# Mutating a minibinder against a flavin reductase-like protein

The target was a flavin reductase-like domain-containing protein from Chloroflexota.

Target sequence: MAIDPQLFKQAMSQWASGVTIITTRLPDGEIKGMTASSFTSVSMNPYLILICVAKKLYTHEVLLHSDVFAVNILNSAQIEIAQIFAGMRPDITDRFAHVGYTTADTGAPILPDVSGWLDCRKYQTIDAGDHTIFIGEVVSAYGATDKAPLVYFNRQWGSFMPSSS

Starting binder: QSVPEIVEELFENVQEILDFEGLYFLDEEELEELYRKFANGRMKNEPDPERRAEVERLLLERMRRSMAEQ

Structure prediction before any mutation:
Amino acid sequence: MAIDPQLFKQAMSQWASGVTIITTRLPDGEIKGMTASSFTSVSMNPYLILICVAKKLYTHEVLLHSDVFAVNILNSAQIEIAQIFAGMRPDITDRFAHVGYTTADTGAPILPDVSGWLDCRKYQTIDAGDHTIFIGEVVSAYGATDKAPLVYFNRQWGSFMPSSS
Amino acid sequence: QSVPEIVEELFENVQEILDFEGLYFLDEEELEELYRKFANGRMKNEPDPERRAEVERLLLERMRRSMAEQ
């Protein structure tokens, strides 16, 4: 029997996560990005991470044909960037022109002032139901020391507050 | 930007938010309302009412084609 989708959604909403923008570049130079929270580390030998992307999204088609992608970890001041790449700002027609970007080693876009980023070459893809798992090998990375992360929890944007004790 | 380009961008935007929010179980009426909201938001400053109506009409047709393909 299939689980009730509302129960699955409710359970998943209790998992607090950081917020990322997955960015990629096609061989012809086209760039694309999407807001995602389905990111985790996989391995340290080699350095691998993964992302999970729904097959029905256009970004999925772009990632299938790209050799590279980056994970941009947003800070608590970057809710607008998260909203733009999640499709919540249809009034913004050129997202990368609005937000800006640079590159590191692979050519995948690196967003400005993020809490951290991981620049990856595609390592493996895994078919997983209505999603594809994209595993990336990290070829360069950055982590800030002075930024609070953007947090998504219970369908709300928030930030991290360290315990005082 | 042409009407077909606007319609395809809006269709993608709605797919992105449905994915991020986990809203895969909306019925047709709820989906139609969401698509109309996005068309109205995108076209709020468009002075030509026929162009606004055309975007909305074509976006809803795009939505219906997507539902029929499932």
């Amino acid at each position: 029997m299939a689980i009730d989708p509302q129960l699955f959604k409710q359970a998943m909403s209790q998992w607090a996560s950081g917020v990322t923008i997955i960015t990629t570049r096609l061989p012809d130079g086209e760039i694309k990005g999407m807001t995602a929270s389905s990111f985790t580390s996989v391995s340290m030998n080699p350095y691998l991470i993964l992302i999970c992307v729904a097959k029905k999204l256009y970004t999925h088609e772009v990632l299938l044909h790209s050799d590279v992608f980056a994970v941009n970890i947003l800070n608590s001041a970057q809710i607008e960037i998260a909203q733009i790449f999640a499709g919540m700002r249809p009034d913004i027609t050129d997202r990368f022109a609005h937000v800006g970007y640079t590159t590191a080693d692979t050519g995948a876009p690196i967003l400005p002032d993020v809490s951290g980023w991981l620049d990856c070459r595609k390592y493996q893809t895994i078919d997983a139901g209505d999603h594809t798992i994209f595993i990336g090998e990290v070829v360069s990375a950055y982590g800030a020391t002075d930024k609070a992360p953007l947090v998504y929890f219970n369908r709300q944007w928030g930030s991290f507050m360290p315990s005082s004790s | 930007q042409s009407v077909p380009e606007i319609v395809e961008e809006l269709f993608e935007n709605v797919q992105e938010i449905l994915d991020f929010e986990g809203l895969y179980f909306l019925d047709e009426e709820e989906l139609e309302e969401l698509y109309r909201k996005f068309a109205n938001g995108r076209m709020k400053n468009e002075p030509d009412p026929e162009r606004r109506a055309e975007v909305e009409r074509l976006l809803l047709e795009r939505m219906r084609r997507s539902m029929a393909e499932q």

Every structure and outcome here reflects a computed view of the interface, and none was measured in a lab.

## Trial 1: Asp19Glu and Glu21Met

The first trial evaluated Asp19Glu and Glu21Met in the binder's first helix. Asp19 had rested on target Leu57, while Glu21 had touched target Met88 and made polar bonds to Tyr152 and Arg155. This binder was predicted to bind more weakly than the starting design, which remained the incumbent. It had no reliable placement on the target, so contacts could not explain why.

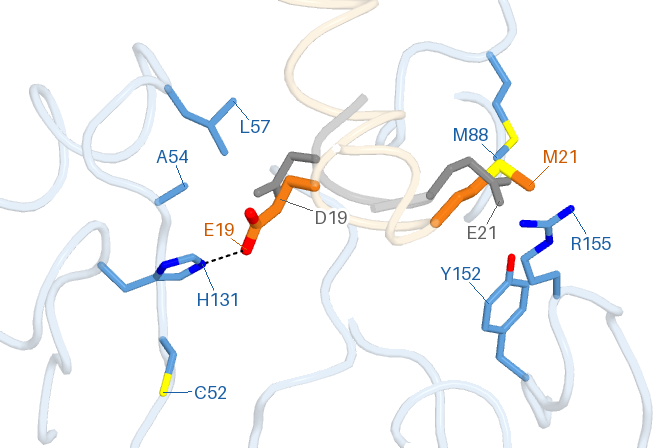
Glu21Met and Asp19Glu near target Leu57, Met88, His131 and Arg155, with old side chains gray, new ones orange and target residues blue. Each close-up shows one of several predicted models, with close polar atoms joined by dashes; some don't hold up in repeat predictions, and the text doesn't count them.

## Trial 2: Asn13Gln and Glu21Trp

The first helix was changed by Asn13Gln and Glu21Trp. Asn13 had touched target Gly87 and hydrogen-bonded to Arg95, and binder Glu21 had formed a salt bridge with target Arg155. What followed was a large impairment of predicted binding. The binder's position was uncertain, and neither mutation could be blamed alone.

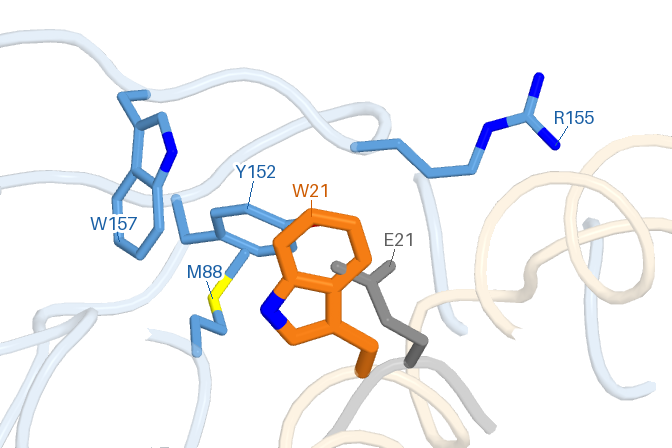
Glu21Trp beside target Met88, Tyr152, Arg155 and Trp157.

## Trial 3: Ile17Ser and Phe25Asp

Next came Ile17Ser in the first helix and Phe25Asp in the following loop. Ile17 had leaned on target Met88 and shared a backbone hydrogen bond with Ala86, while binder Phe25 had only grazed target Pro5. Predicted binding improved greatly, and this became the incumbent.

Ser17 kept the backbone bond, and Asp25 gained a hydrogen bond to target Gln6 and a salt bridge with Lys9. An acid probably suited that polar patch, though a smaller residue at binder position 17 may also have helped.

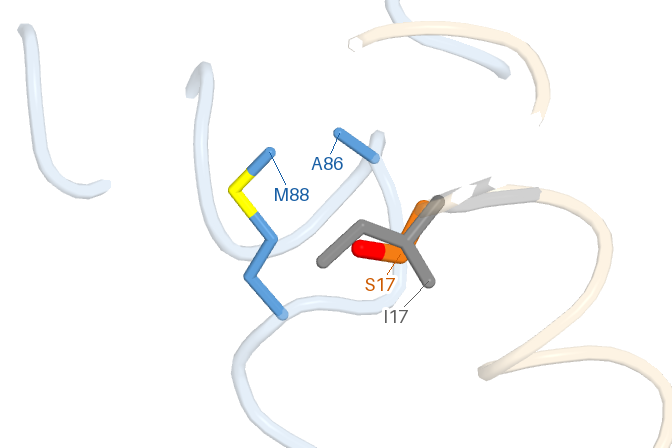
Ile17Ser beside target Ala86 and Met88.

## Trial 4: Gln15Trp and Phe38Met

Gln15Trp replaced a first-helix residue that had brushed target Lys56 and Leu57, and Phe38Met removed a second-helix ring from against target Pro90. Adding them was expected to make binding much weaker. No dependable complex emerged, leaving the cause open.

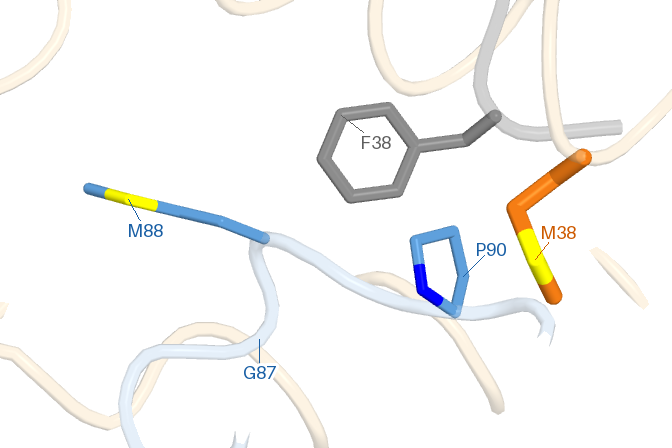
Phe38Met near target Gly87, Met88 and Pro90.

## Trial 5: Glu21Phe and Phe38Tyr

Glu21Phe took away the acid that had contacted target Met88 and Arg155, and Phe38Tyr added a hydroxyl to the ring on target Pro90. Given these mutations, predicted binding stayed about level, and the incumbent stood.

Phe21 lay against target Met88, Tyr152 and Trp157, and binder Tyr38 covered target Gly87, Met88 and Pro90. The extra packing may have offset the lost salt bridge to target Arg155.

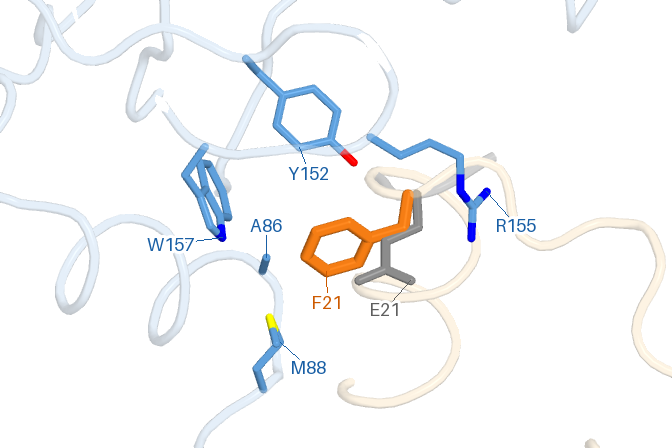
Glu21Phe among target Met88, Tyr152, Arg155 and Trp157.

## Trial 6: Gln15Asn and Glu21Asp

This trial evaluated Gln15Asn and Glu21Asp, each shortening a side chain by one carbon. Gln15 had scarcely reached target Lys56 and Leu57, whereas Glu21 had engaged target Met88 and Arg155. This binder was predicted to bind far more weakly than the incumbent. It could not be placed reliably, but preserving charge and polarity was evidently not enough.

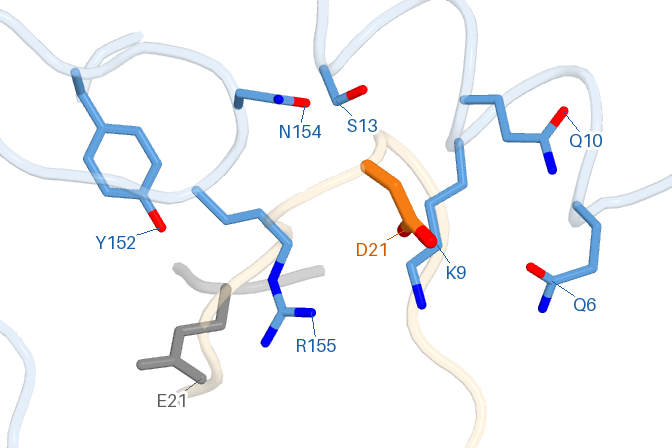
Glu21Asp, laid onto the earlier design's pose, near target Lys9, Tyr152 and Arg155.

## Trial 7: Asp19Glu and Gly41Ile

The binder was changed by Asp19Glu and Gly41Ile. Asp19 had touched only target Leu57, and Gly41, in the second helix, had hardly met target Asp91. The predicted result was enhanced binding, and both mutations were carried forward.

Glu19 added packing on target Ala54 and a hydrogen bond to His131, while binder Ile41 settled on target Pro90 and Asp91. Binder Leu10 and Asn13 also reached that proline, although binder Glu21 lost its salt bridge. Longer reach and more nonpolar surface plausibly both contributed.

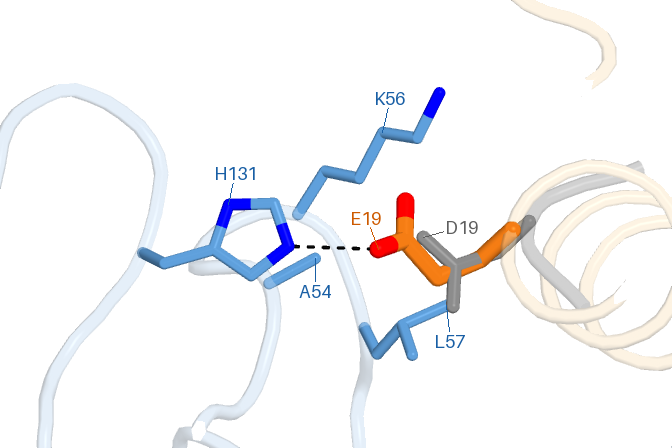
Asp19Glu beside target Ala54, Lys56, Leu57 and His131.

## Trial 8: Phe20Trp and Arg42Tyr

Then came Phe20Trp and Arg42Tyr. Phe20, in the first helix, had nestled among target Thr35, Ala36, Ala86, Met88, Tyr152 and Trp157. Arg42, in the second, had lain on target Pro90 and Thr93. Relative to the incumbent, computed binding deteriorated.

Trp20 kept its neighbours and added target Ser37, while Tyr42 lost target Pro90. The larger ring may have crowded the pocket, or the uncovered proline may have mattered more.

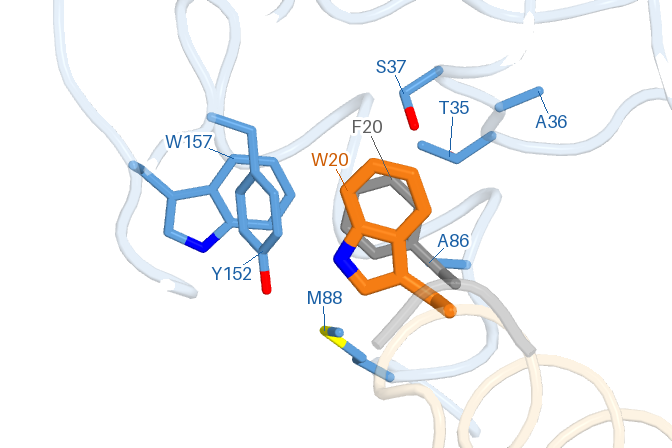
Phe20Trp among target Thr35, Ser37, Met88, Tyr152 and Trp157.

## Trial 9: Glu16Leu and Leu23Trp

Glu16Leu replaced a first-helix acid that had touched target Gly87 and paired with Arg95. Leu23Trp enlarged a loop residue that had skimmed target Arg155. Adding the pair was expected to make binding weaker.

Leu16 met target Leu57, Ala86 and Gly87, and binder Trp23 rested on target Arg155. The new packing apparently did not repay the lost salt bridge.

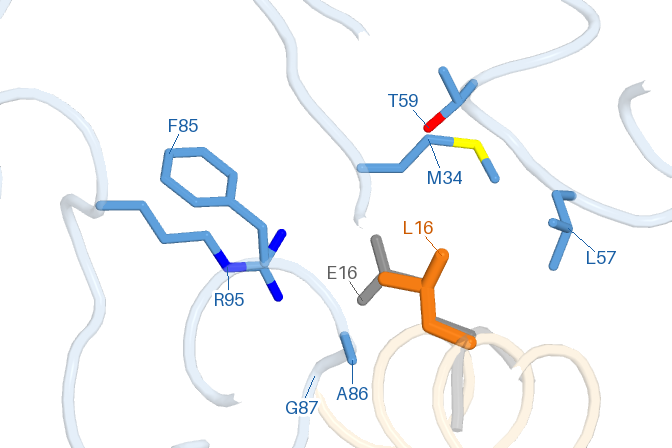
Glu16Leu near target Leu57, Ala86, Gly87 and Arg95.

## Trial 10: Glu21Met and Phe38Tyr

Glu21Met and Phe38Tyr now appeared together. Glu21 had touched target Met88 and made a backbone hydrogen bond to Arg155, and binder Phe38 had by now spread over target Gly87, Met88 and Pro90. Given these mutations, predicted binding rose, making this the incumbent.

Both residues kept the same partners, and binder Ser17 gained a hydrogen bond to the backbone of target Ala86, so the contacts explained little. With the salt bridge at binder position 21 already gone, methionine perhaps cost less than in the first trial.

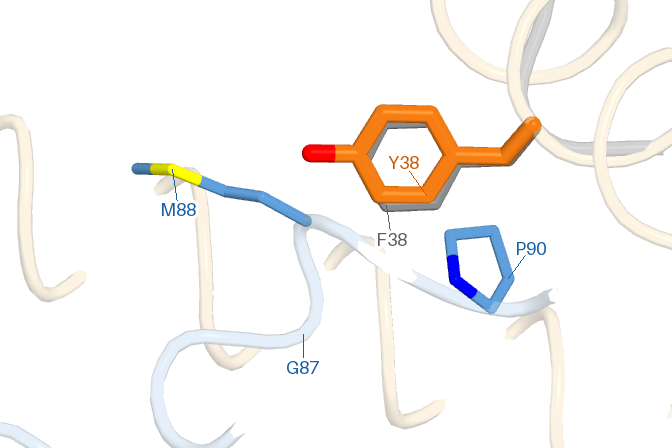
Phe38Tyr beside target Gly87, Met88 and Pro90.

## Trial 11: Leu10Tyr and Ser17Phe

This trial evaluated Leu10Tyr and Ser17Phe in the first helix. Leu10 had sat on target Pro90, and Ser17 had hydrogen-bonded to target Ala86. This binder was predicted to bind much more weakly than the incumbent.

Tyr10 found no stable partner, and Phe17 exchanged the hydrogen bonds for contact with target Met88. Binder Asn13 and Glu16 both left target Gly87, suggesting that bulk had pushed the helix away.

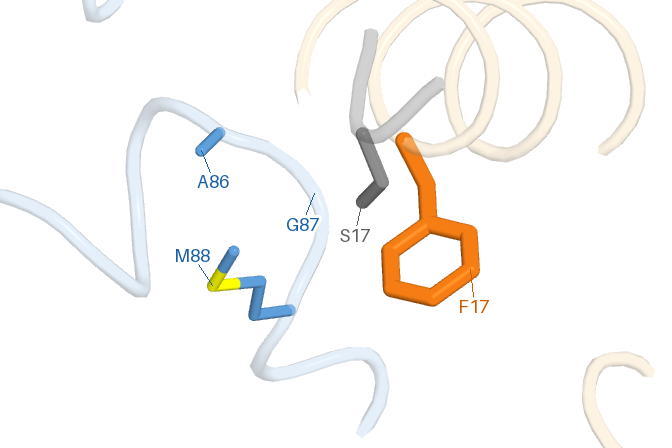
Ser17Phe beside target Ala86, Gly87 and Met88.

## Trial 12: Glu19Asp and Tyr38Phe

The binder was changed by two reversions, Glu19Asp and Tyr38Phe. Glu19 had reached target Ala54, Leu57 and His131, and Tyr38 had covered target Gly87, Met88 and Pro90. What followed was impaired binding in the prediction.

Asp19 retained only target Leu57, and Phe38 lost target Gly87. Either loss of reach could have been responsible.

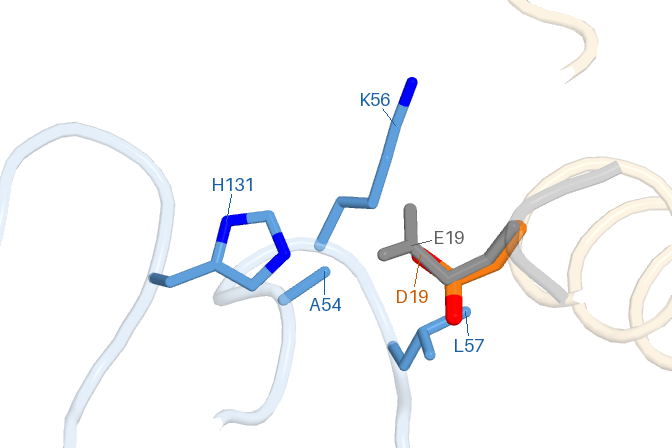
Glu19Asp near target Ala54, Leu57 and His131.

## Trial 13: Glu19Lys and Asp25Asn

Next, Glu19Lys and Asp25Asn removed two binder acids. Glu19 had hydrogen-bonded to target His131, and Asp25 had paired with target Lys9. Relative to the incumbent, modelled binding deteriorated.

Lys19 still reached target Ala54 and Leu57 and bonded to His131, but binder Asn25 merely brushed target Gln6. The lost salt bridge was the likelier cause, though the charge reversal could not be cleared.

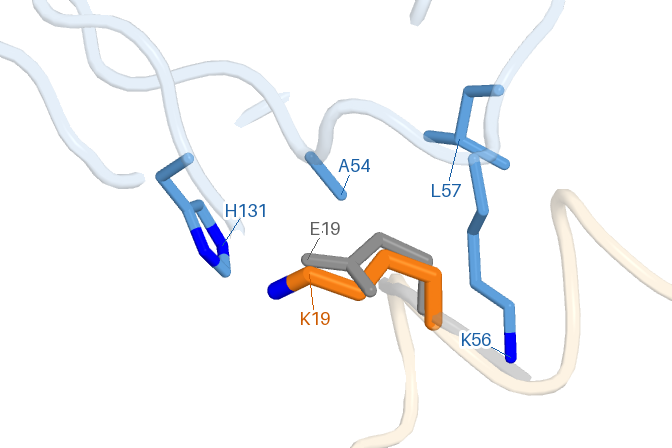
Glu19Lys beside target Ala54, Lys56, Leu57 and His131.

## Trial 14: Glu19Asp and Ile41Gly

Glu19Asp shortened the side chain that had extended to target Ala54 and His131, and Ile41Gly removed the one on target Pro90 and Asp91. Together they were expected to make binding weaker.

Asp19 again held only target Leu57, Gly41 scarcely met the target, and binder Leu10 and Asn13 came off target Pro90. This mirrored the seventh trial, supporting the pair without separating its members.

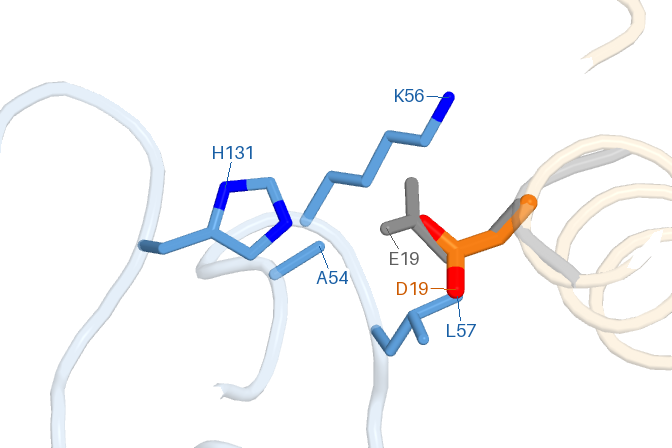
Glu19Asp with target Ala54, Lys56, Leu57 and His131.

## Trial 15: Leu23Gln and Ile41Tyr

Leu23Gln altered a loop residue that by then lay on target Arg155, and Ile41Tyr enlarged the residue on target Pro90 and Asp91. Given these mutations, predicted binding dropped.

Tyr41 kept those partners and added a hydrogen bond to target Arg89. However, Gln23 left target Arg155, and binder Met21 lost its backbone bond to that arginine. Those losses may have outweighed the gain.

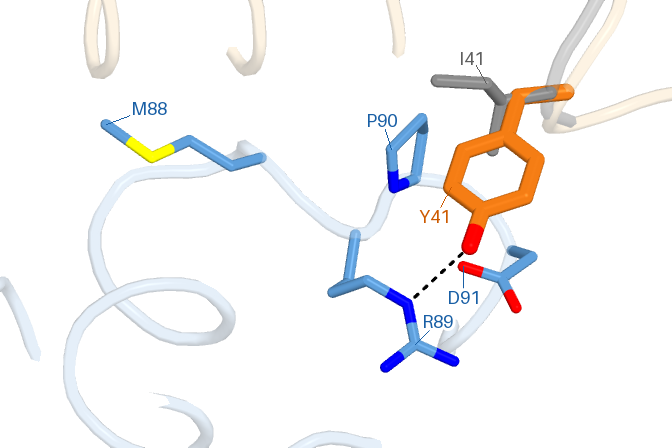
Ile41Tyr beside target Arg89, Pro90 and Asp91.

## Trial 16: Asn13Tyr and Tyr38Ser

This trial evaluated Asn13Tyr and Tyr38Ser. Both old residues had touched target Gly87 and Pro90, and Tyr38 had also met target Met88. This binder was predicted to bind far more weakly than the incumbent.

Tyr13 added contact with target Arg95, but Ser38 only skimmed target Pro90, and binder Glu16 lost target Gly87. A new ring on the first helix apparently could not replace the one removed from the second.

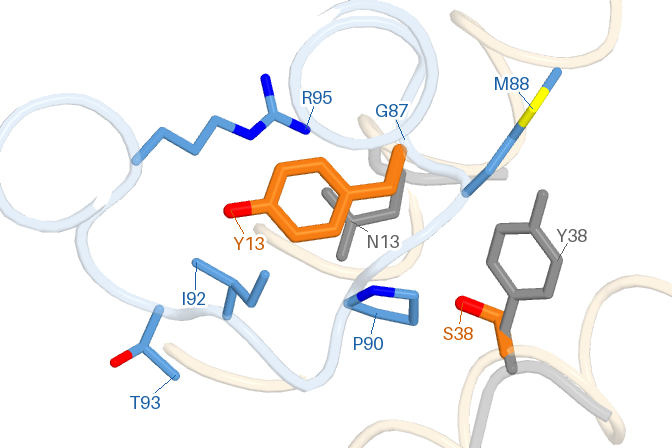
Asn13Tyr and Tyr38Ser around target Gly87, Met88, Pro90 and Arg95.

## The resulting design and what this target wants

The best design came from trial 10 and carried Ile17Ser, Asp19Glu, Glu21Met, Phe25Asp, Phe38Tyr and Gly41Ile. It was predicted to bind far better than the start, with a confidently modelled interface.

Final binder: QSVPEIVEELFENVQESLEFMGLYDLDEEELEELYRKYANIRMKNEPDPERRAEVERLLLERMRRSMAEQ

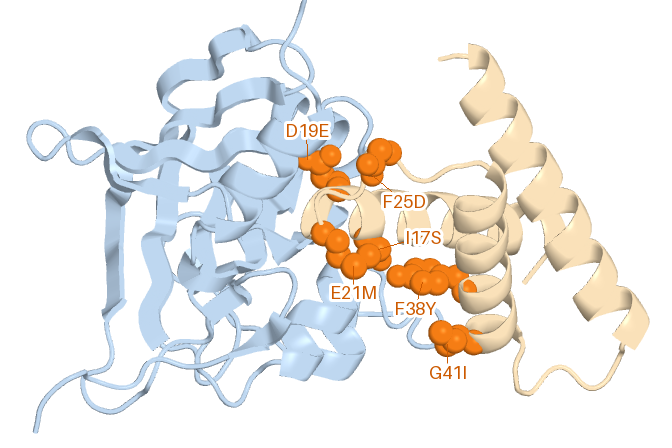
The final complex, with the target pale blue, the binder pale orange and side chains that differ from the start as orange spheres.

Because mutations came in pairs, preferences at single positions remained inferences. On the binder's first helix, the predictions favored phenylalanine at 20, in the largely nonpolar pocket by target Met88, Tyr152 and Trp157, and a small hydrogen-bonding residue at 17 against target Ala86. They also favored an acid at 16 for target Arg95, and a glutamate at 19, long enough to reach target His131. Methionine suited binder position 21, though only in the later background.

Elsewhere on the binder, the predictions favored covering the target's loop around Pro90 with tyrosine at 38 and isoleucine at 41, supported by binder Leu10, Asn13 and Arg42. In the binder's loop, they favored leucine at 23 against target Arg155 and an acid at 25 facing target Lys9.

They argued against bulky rings at binder positions 10 and 17, enlarging the ring at 20, removing the ring at 38, and giving up the acids at 16 and 25. Several variants gained contacts yet lost predicted affinity, so a new contact had to be weighed against whatever it displaced.